The target is a bacterial arsenate reductase.

Target sequence: MKATIYHNPNCGTSRKTLEILRNGGAEVRVIEYLKTPPSREELMRLYERGGITPREGLRAKEALARELGLTDPDVADGAILDAMMEHPILIQRPLVETEKGVKLCRPQDEVRELL

Starting minibinder sequence: RRKRISDLTPEEIEIIRAAAEKFLDLEAEGRRPGESEDEFYERIVRRADERAGQEEMEEMEEAASILRLHGWLDEGYKEAEAFRVLFEVYERLR

Backbone model:
């Protein structure tokens, strides 16, 4: 089974999710999205496939998210996506795609549903 | 961006303190003979990963984001560097 993980090696949840994928025998493609961010279109595709709104995909605990006012519930999804494209650190991780679907794997055990 | 303690809000200070205090015992152990500073903080990361729950790691990540916003960490910071800077700032806040 092939899996793609949008990975941050500085995030424990992201590291543990990758470990579960590899231990489950997946052929894993690792994208460090802070270095190689997805396009807006690719991120929207992933969110749509996973039933994830851009707001659900926002890393709200990031200090920059508060600085930019993105935690205000009146901010539209399009503006959240625009901010993610400008500041990829705002993208919640890890996002995982397999043939079974897309999930935000927080906690990391959510990834087992994709295996 | 200038790295000043005075730039931190009371709320940011509390987040930094809470995060640092969860792992202070690991830092207090000190470097082992022959261990570089980098190796020491990488050991702290590994031990934090082994014992900390999701909430404790989220608190650490939130603290690191504050440190990044104020210029103590680069956007691509390594978690070991985040721990080192966290404890350095914590000492300056005590």
């Amino acid at each position: 089974m092939k899996a793609t993980i949008y990975h941050n090696p500085n995030c424990g949840t992201s590291r543990k999710t990758l470990e579960i994928l590899r231990n489950g025998g997946a052929e894993v493609r690792v994208i460090e999205y802070l270095k190689t961010p997805p396009s807006r279109e690719e991120l929207m595709r992933l969110y749509e496939r996973g039933g994830i709104t851009p707001r659900e995909g926002l890393r709200a605990k990031e200090a920059l998210a508060r600085e930019l006012g993105l935690t205000d519930p009146d901010v539209a999804d399009g503006a959240i996506l625009d901010a993610m494209m400008e500041h990829p650190i705002l993208i919640q991780r890890p996002l995982v795609e397999t043939e079974k679907g897309v999930k935000l794997c927080r906690p990391q055990d959510e990834v087992r549903e994709l295996l | 961006r200038r790295k000043r303690i005075s730039d931190l809000t009371p709320e940011e200070i509390e987040i930094i303190r809470a995060a640092a205090e969860k792992f202070l015992d690991l830092e207090a152990e000190g470097r082992r003979p022959g261990e570089s500073e980098d190796e020491f903080y990488e050991r702290i990361v590994r031990r934090a990963d082994e014992r900390a729950g999701q909430e404790e790691m989220e608190e650490m990540e939130e603290a690191a984001s504050i440190l990044r916003l104020h210029g103590w960490l680069d956007e691509g910071y390594k978690e070991a560097e985040a721990f080192r800077v966290l404890f350095e700032v914590y000492e300056r806040l005590r």

Every structure and outcome described here was computed, and none rests on a binding measurement.

In the first round, the binder received E58D and E79Y, a pair predicted to be harmful. E58, on the binder's third helix, had formed salt bridges with the target's R59 and R106, and the shorter aspartate kept only R106. E79, on the fourth helix, had paired with the target's R15 and made a backbone hydrogen bond to its N10, whereas tyrosine merely rested against R15. New contacts with the target's C11 and G12 apparently did not make up for the lost charge pairing. The starting design remained the baseline, the best design so far.

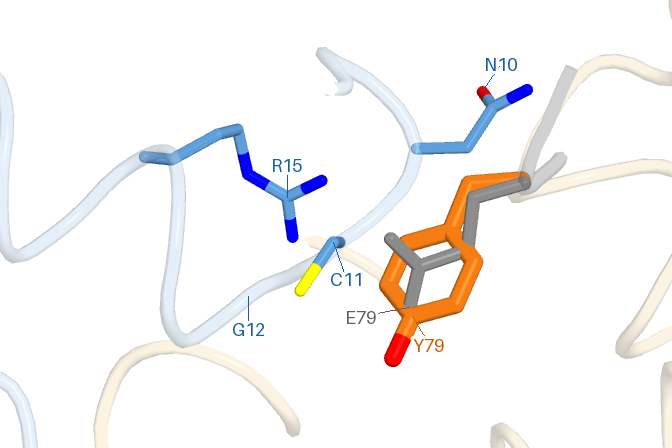
E79Y is shown near the target's N10, C11, G12 and R15, with the old side chain gray, the new one orange and target residues blue. These views use one predicted model apiece and draw its polar contacts as dashes; the text follows the consensus of the predictions, so the two can differ.

Next came V45E and E75R, which were predicted to destabilize the complex greatly. The binder's V45, on its second helix, had made no lasting contact, and its loop residue E75 had only grazed the target's L34, P88 and I89. The variant could not be placed reliably on the target, and such faint contacts do not explain why.

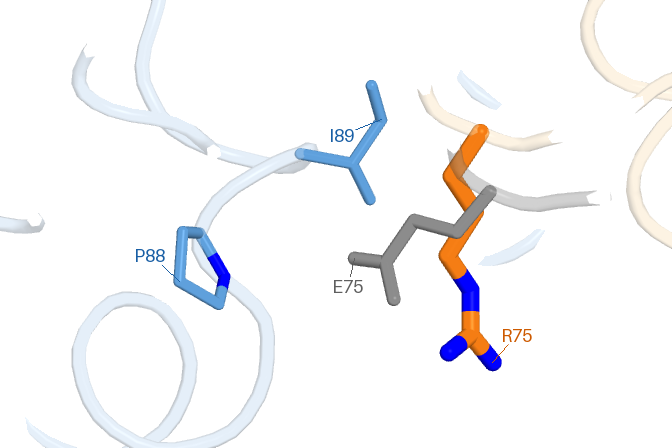
E75R is shown with the target's P88 and I89.

The third round combined Q54R, R68K and E79R and was predicted to be very harmful. On the binder's third helix, Q54 had hydrogen-bonded to the target's T13, and R68 had formed a salt bridge with the target's E62. No dependable binding mode emerged. Lysine preserved the charge at 68, but arginine at 79 would face the target's R15 with a like charge, a plausible source of repulsion.

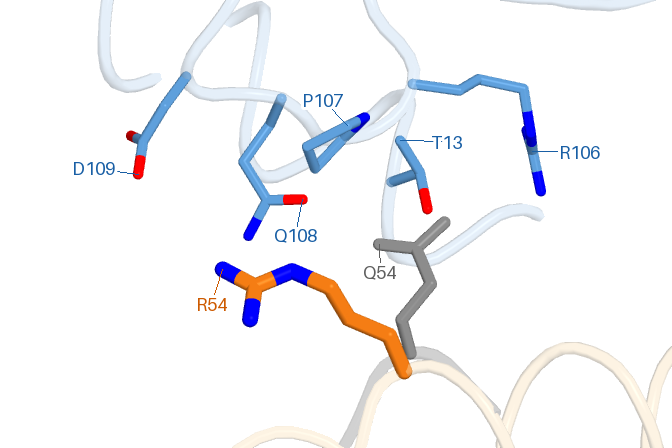
Q54R is overlaid on the baseline's pose, near the target's T13, R106, P107 and Q108.

With E58R, E62F and E79D, the prediction was a severe destabilization. The binder's own E62, also on the third helix, had paired with the target's R66. Phenylalanine removed that charge, while arginine at 58 put a positive group where the target offered R59 and R106. Either could account for the failure to find a trustworthy pose, although the milder shortening at 79 could not be excluded.

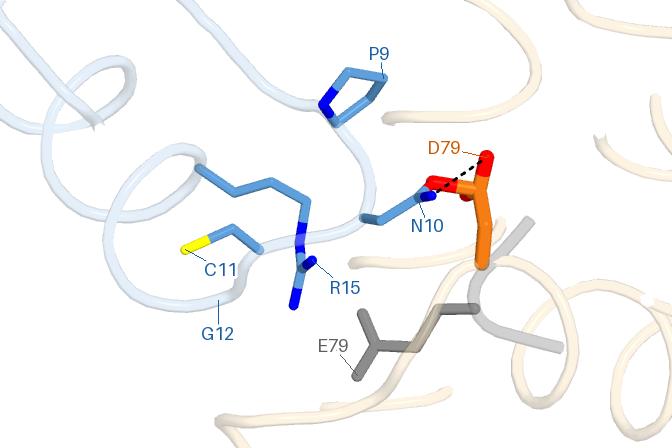
E79D is shown with the target's N10, C11, G12 and R15.

E62L and S65A were together predicted to do great harm, leaving the binder's position uncertain. Leucine could not replace the salt bridge to the target's R66. The binder's S65, about a helical turn along, had nestled against the target's E62 and hydrogen-bonded to the backbone of its A63. Alanine has no hydroxyl, so the pair probably stripped neighboring polar anchors from the helix.

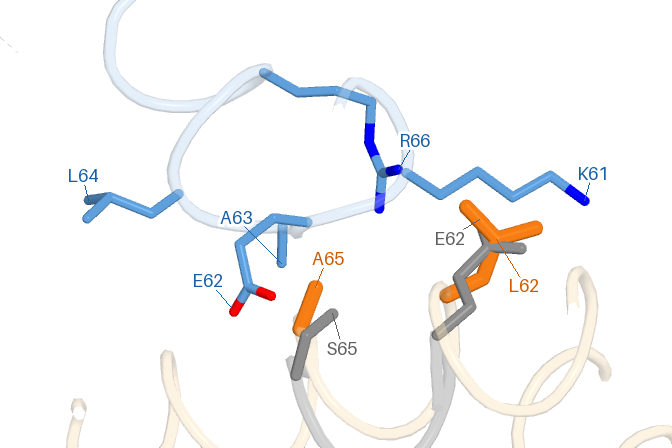
S65A and E62L are overlaid on the baseline's pose, beside the target's K61, E62, A63 and R66.

The sixth round brought M57Q, E58D and W72F, which were predicted to stabilize the complex. On the third helix, M57 had lacked a consistent partner, and glutamine now lay against the target's G12. D58 again kept the bridge to the target's R106 and gave up R59, while loop position 72 stayed out of regular contact with either ring. No single substitution could take the credit, but E58D was evidently tolerable, which cast suspicion on E79Y in the first round. All three were carried into the new baseline.

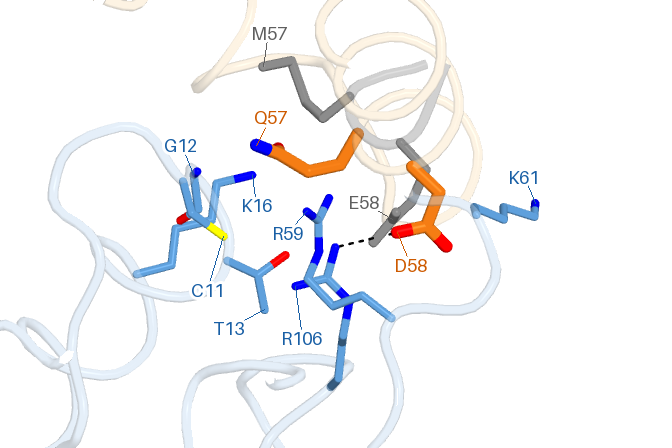
E58D and M57Q are shown with the target's G12, T13, R59 and R106.

E12L and A18R, both on the binder's first helix, were predicted to be helpful. Neither position had engaged the target consistently. Afterward L12 just brushed the target's R66, and R18 still had no regular partner. Elsewhere, the binder's Q54 settled against the target's R106, and the bridge from the binder's E62 to the target's R66, seen in the starting design, reappeared. The benefit may therefore have been indirect, through the seating of the helices. Both substitutions joined the baseline.

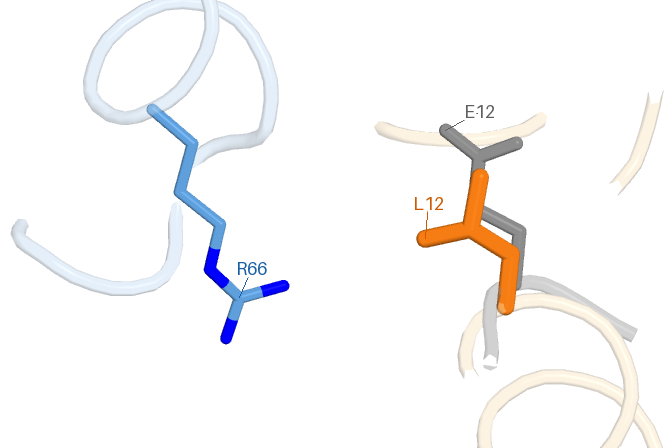
E12L is shown with the target's R66.

Restoring glutamate with D58E, alongside R68I, was predicted to be strongly destabilizing. The longer acid reached the target's K61 as well as R106, but isoleucine at 68 lost the salt bridge to the target's E62 and found nothing in its place. The binder's D49 and A52 also let go of the target's K16. Since position 58 had gained a partner, the loss of R68 seemed the likelier cause, though it was not tested alone.

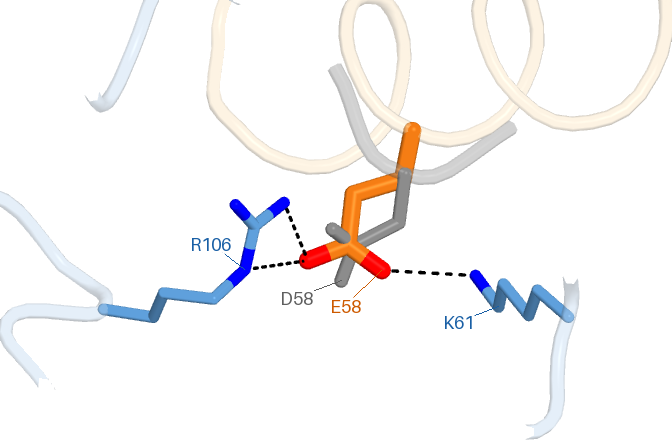
D58E is shown with the target's K61 and R106.

In the ninth round, Q54W and E79D were predicted to be highly harmful. Tryptophan leaned on the target's P107, giving up glutamine's hydrogen bond to T13 and its contact with R106. D79 still paired with the target's R15 and touched N10, but the backbone hydrogen bond was gone. The binder's D49 and S65 lost some packing as well. Keeping the charge at 79 was thus not enough in this pairing, perhaps because reach and hydrogen bonding also mattered.

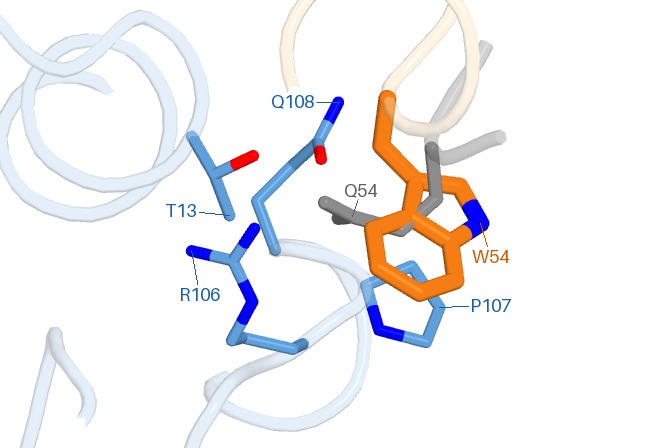
Q54W is shown with the target's T13, R106, P107 and Q108.

E62D, L69I and Y77F were predicted to destabilize the complex badly, with no credible docking arrangement. The binder's E62 had lain along the target's K61 while pairing with R66, and aspartate may have been too short for both jobs. L69, on the same helix, had covered the target's A63, a fit that beta-branched isoleucine could disturb. The loop residue Y77 had bonded to the target's N10 through its backbone, so that contact did not explain any need for the hydroxyl.

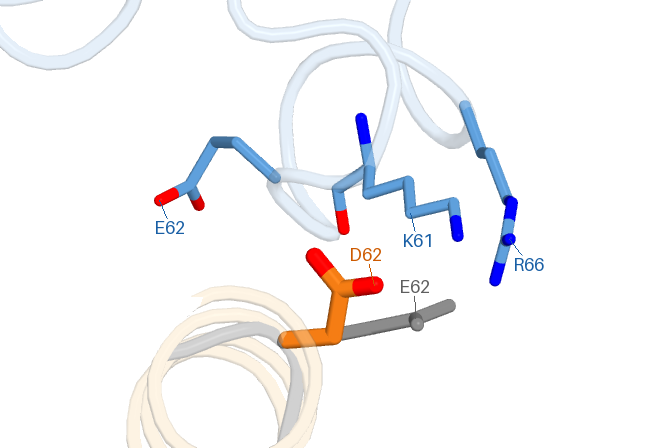
E62D is overlaid on the baseline's pose, near the target's K61, E62 and R66.

Large harm was the prediction for L12K, A52T and E62P, which yielded no reliable complex. Lysine at 12 brought a positive charge near the target's R66. Threonine added branching at A52, a loop residue that had made a backbone hydrogen bond with the target's K16. Proline at 62 removed the acid that paired with R66 and, lacking a backbone NH, may also have distorted the third helix.

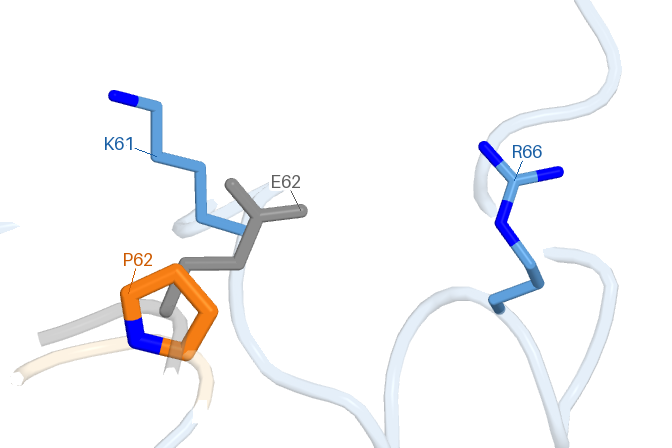
E62P is shown with the target's K61 and R66.

The twelfth round, Q54L with Q57T, was predicted to be harmful. Leucine sat against the target's R106 and P107 but could not hydrogen-bond to T13. Q57 had lightly touched the target's C11, G12, T13 and R106, while the shorter threonine only skimmed T13. As with tryptophan at 54, a nonpolar contact with P107 did not appear to repay what the variant had given up.

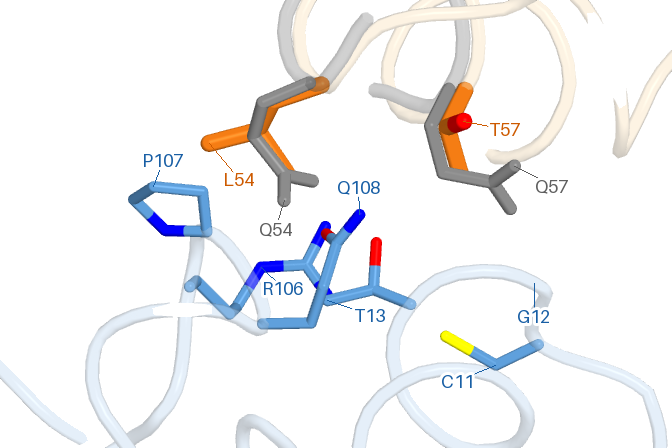
Q54L and Q57T are shown with the target's G12, T13, R106 and P107.

E61H and E62L were predicted to weaken the complex drastically, and the binder found no convincing placement. Its E61, on the third helix, had formed salt bridges with the target's R59, R93 and R106. A carboxylate suits such a cluster of positive charge, which a largely neutral histidine cannot offset. Leucine at 62 simultaneously removed the bridge to the target's R66, so the blame could not be divided.

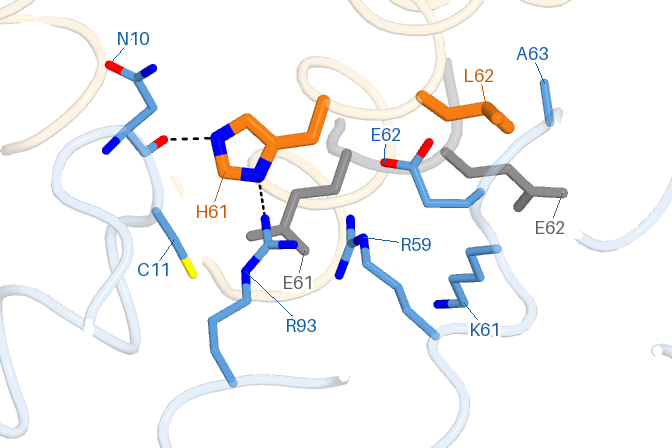
E61H and E62L are shown with the target's R59, K61, E62 and R93.

When I66E was paired with E79L, the result was predicted to be very harmful. The binder's I66, on the third helix, had scarcely met the target's A63, whereas glutamate made firmer contact there and bridged to the target's R66. Leucine at 79, however, kept only glancing contact with the target's N10 and R15, and the binder's D49, Q54 and E62 all lost packing. New charge pairs, including one from the binder's D58 to the target's K61, seemed unable to replace the anchor at 79.

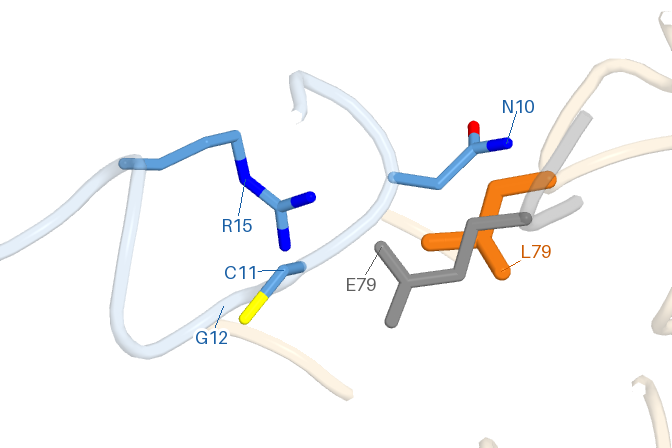
E79L is shown with the target's N10, C11, G12 and R15.

The fifteenth round introduced A52M, E61K and L69F, predicted to be severely destabilizing. Larger side chains replaced the binder's alanine near the target's K16 and its leucine over A63. Lysine at 61 reversed the charge facing the target's R59, R93 and R106. Repulsion there was the most natural reading of the unresolved pose, although the added bulk may have contributed.

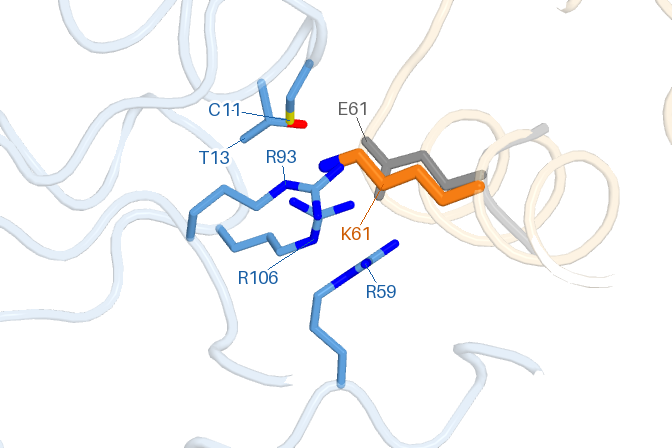
E61K is overlaid on the baseline's pose, near the target's R59, R93 and R106.

V45I and Q57S were predicted to destabilize the complex. Isoleucine at 45 grazed the target's R15 just as valine had in the baseline. Serine at 57, like threonine before it, retained only a light touch on the target's T13, and the binder's E62 lost its bridge to the target's R66. Both shortenings at 57 suggested that glutamine's reach was useful, but each had come with another substitution.

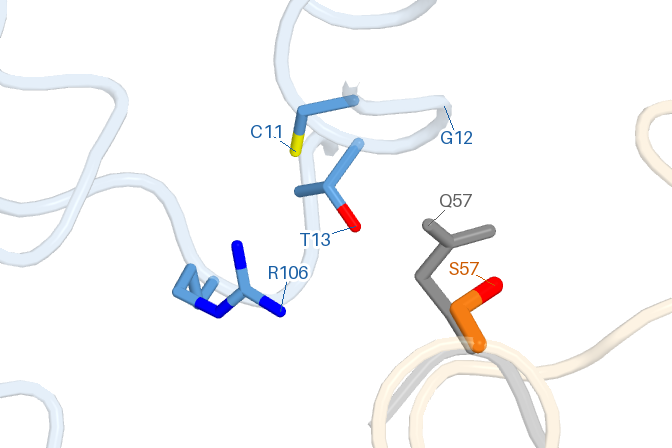
Q57S is shown with the target's C11, G12, T13 and R106.

For E61F with I66L, the predicted harm was large, and no well-defined complex formed. Leucine was a modest change at a position only marginally in contact with the target's A63. Phenylalanine, by contrast, put a bulky neutral ring where the binder's carboxylate had paired with the target's R59, R93 and R106. Together with histidine and lysine, it pointed to a need for negative charge at 61.

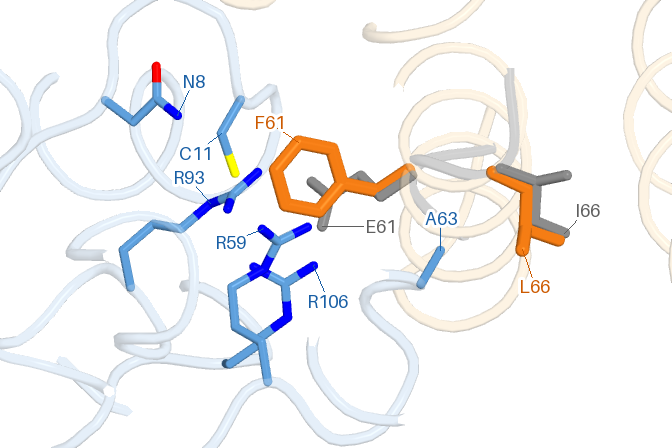
E61F and I66L are overlaid on the baseline's pose, near the target's R59, A63, R93 and R106.

The eighteenth round paired L69F with E79Q and was predicted to be strongly harmful. Phenylalanine spread beyond the target's A63 onto L64 and E67. Glutamine kept the backbone hydrogen bond to the target's N10 but, being neutral, lost the salt bridge to R15. The binder's D49, Q54 and S65 also lost packing. Either the missing charge or a shift forced by the larger ring could have been responsible.

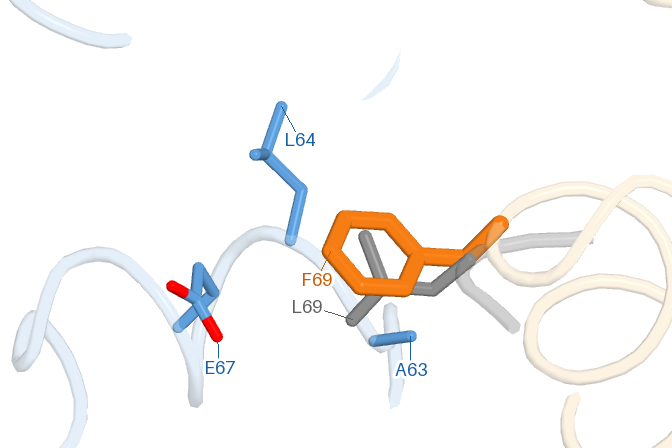
L69F is shown with the target's A63, L64 and E67.

The best design was therefore the baseline from the seventh round, carrying E12L, A18R, M57Q, E58D and W72F. It was predicted to be far better than the starting design, with a confidently modelled interface.

Final sequence: RRKRISDLTPELIEIIRRAAEKFLDLEAEGRRPGESEDEFYERIVRRADERAGQEEQDEMEEAASILRLHGFLDEGYKEAEAFRVLFEVYERLR

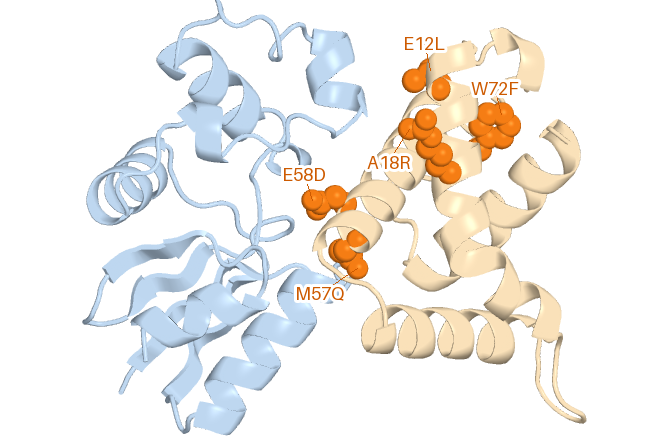
The final complex is shown with the target pale blue, the binder pale orange and the side chains that differ from the start as orange spheres.

The predictions favored a binder that met this arginine-rich surface with well-placed acids. Its E61 faced the target's R59, R93 and R106, its D58 faced R106, its E62 faced R66, and its D49 and E79 faced R15. Glutamate was favored at 61, 62 and 79, where every variant bearing a replacement fared worse, even with aspartate at 62 or 79. Position 58 accepted aspartate. The interface's complementary positive charge was the binder's R68, opposite the target's E62.

Around these charges, the models favored glutamine at 54 to bond with the target's T13, glutamine over shorter residues at 57, and serine at 65 with leucine at 69 against the target's A63. Backbone hydrogen bonds tied the binder's D49 and A52 to the target's K16, and its Y77 and E79 to N10. The predictions argued against neutralizing or reversing the anchoring acids, trading polar contacts for hydrophobic bulk, or putting proline in the third helix. Because substitutions always came in groups, each of these preferences remained an inference.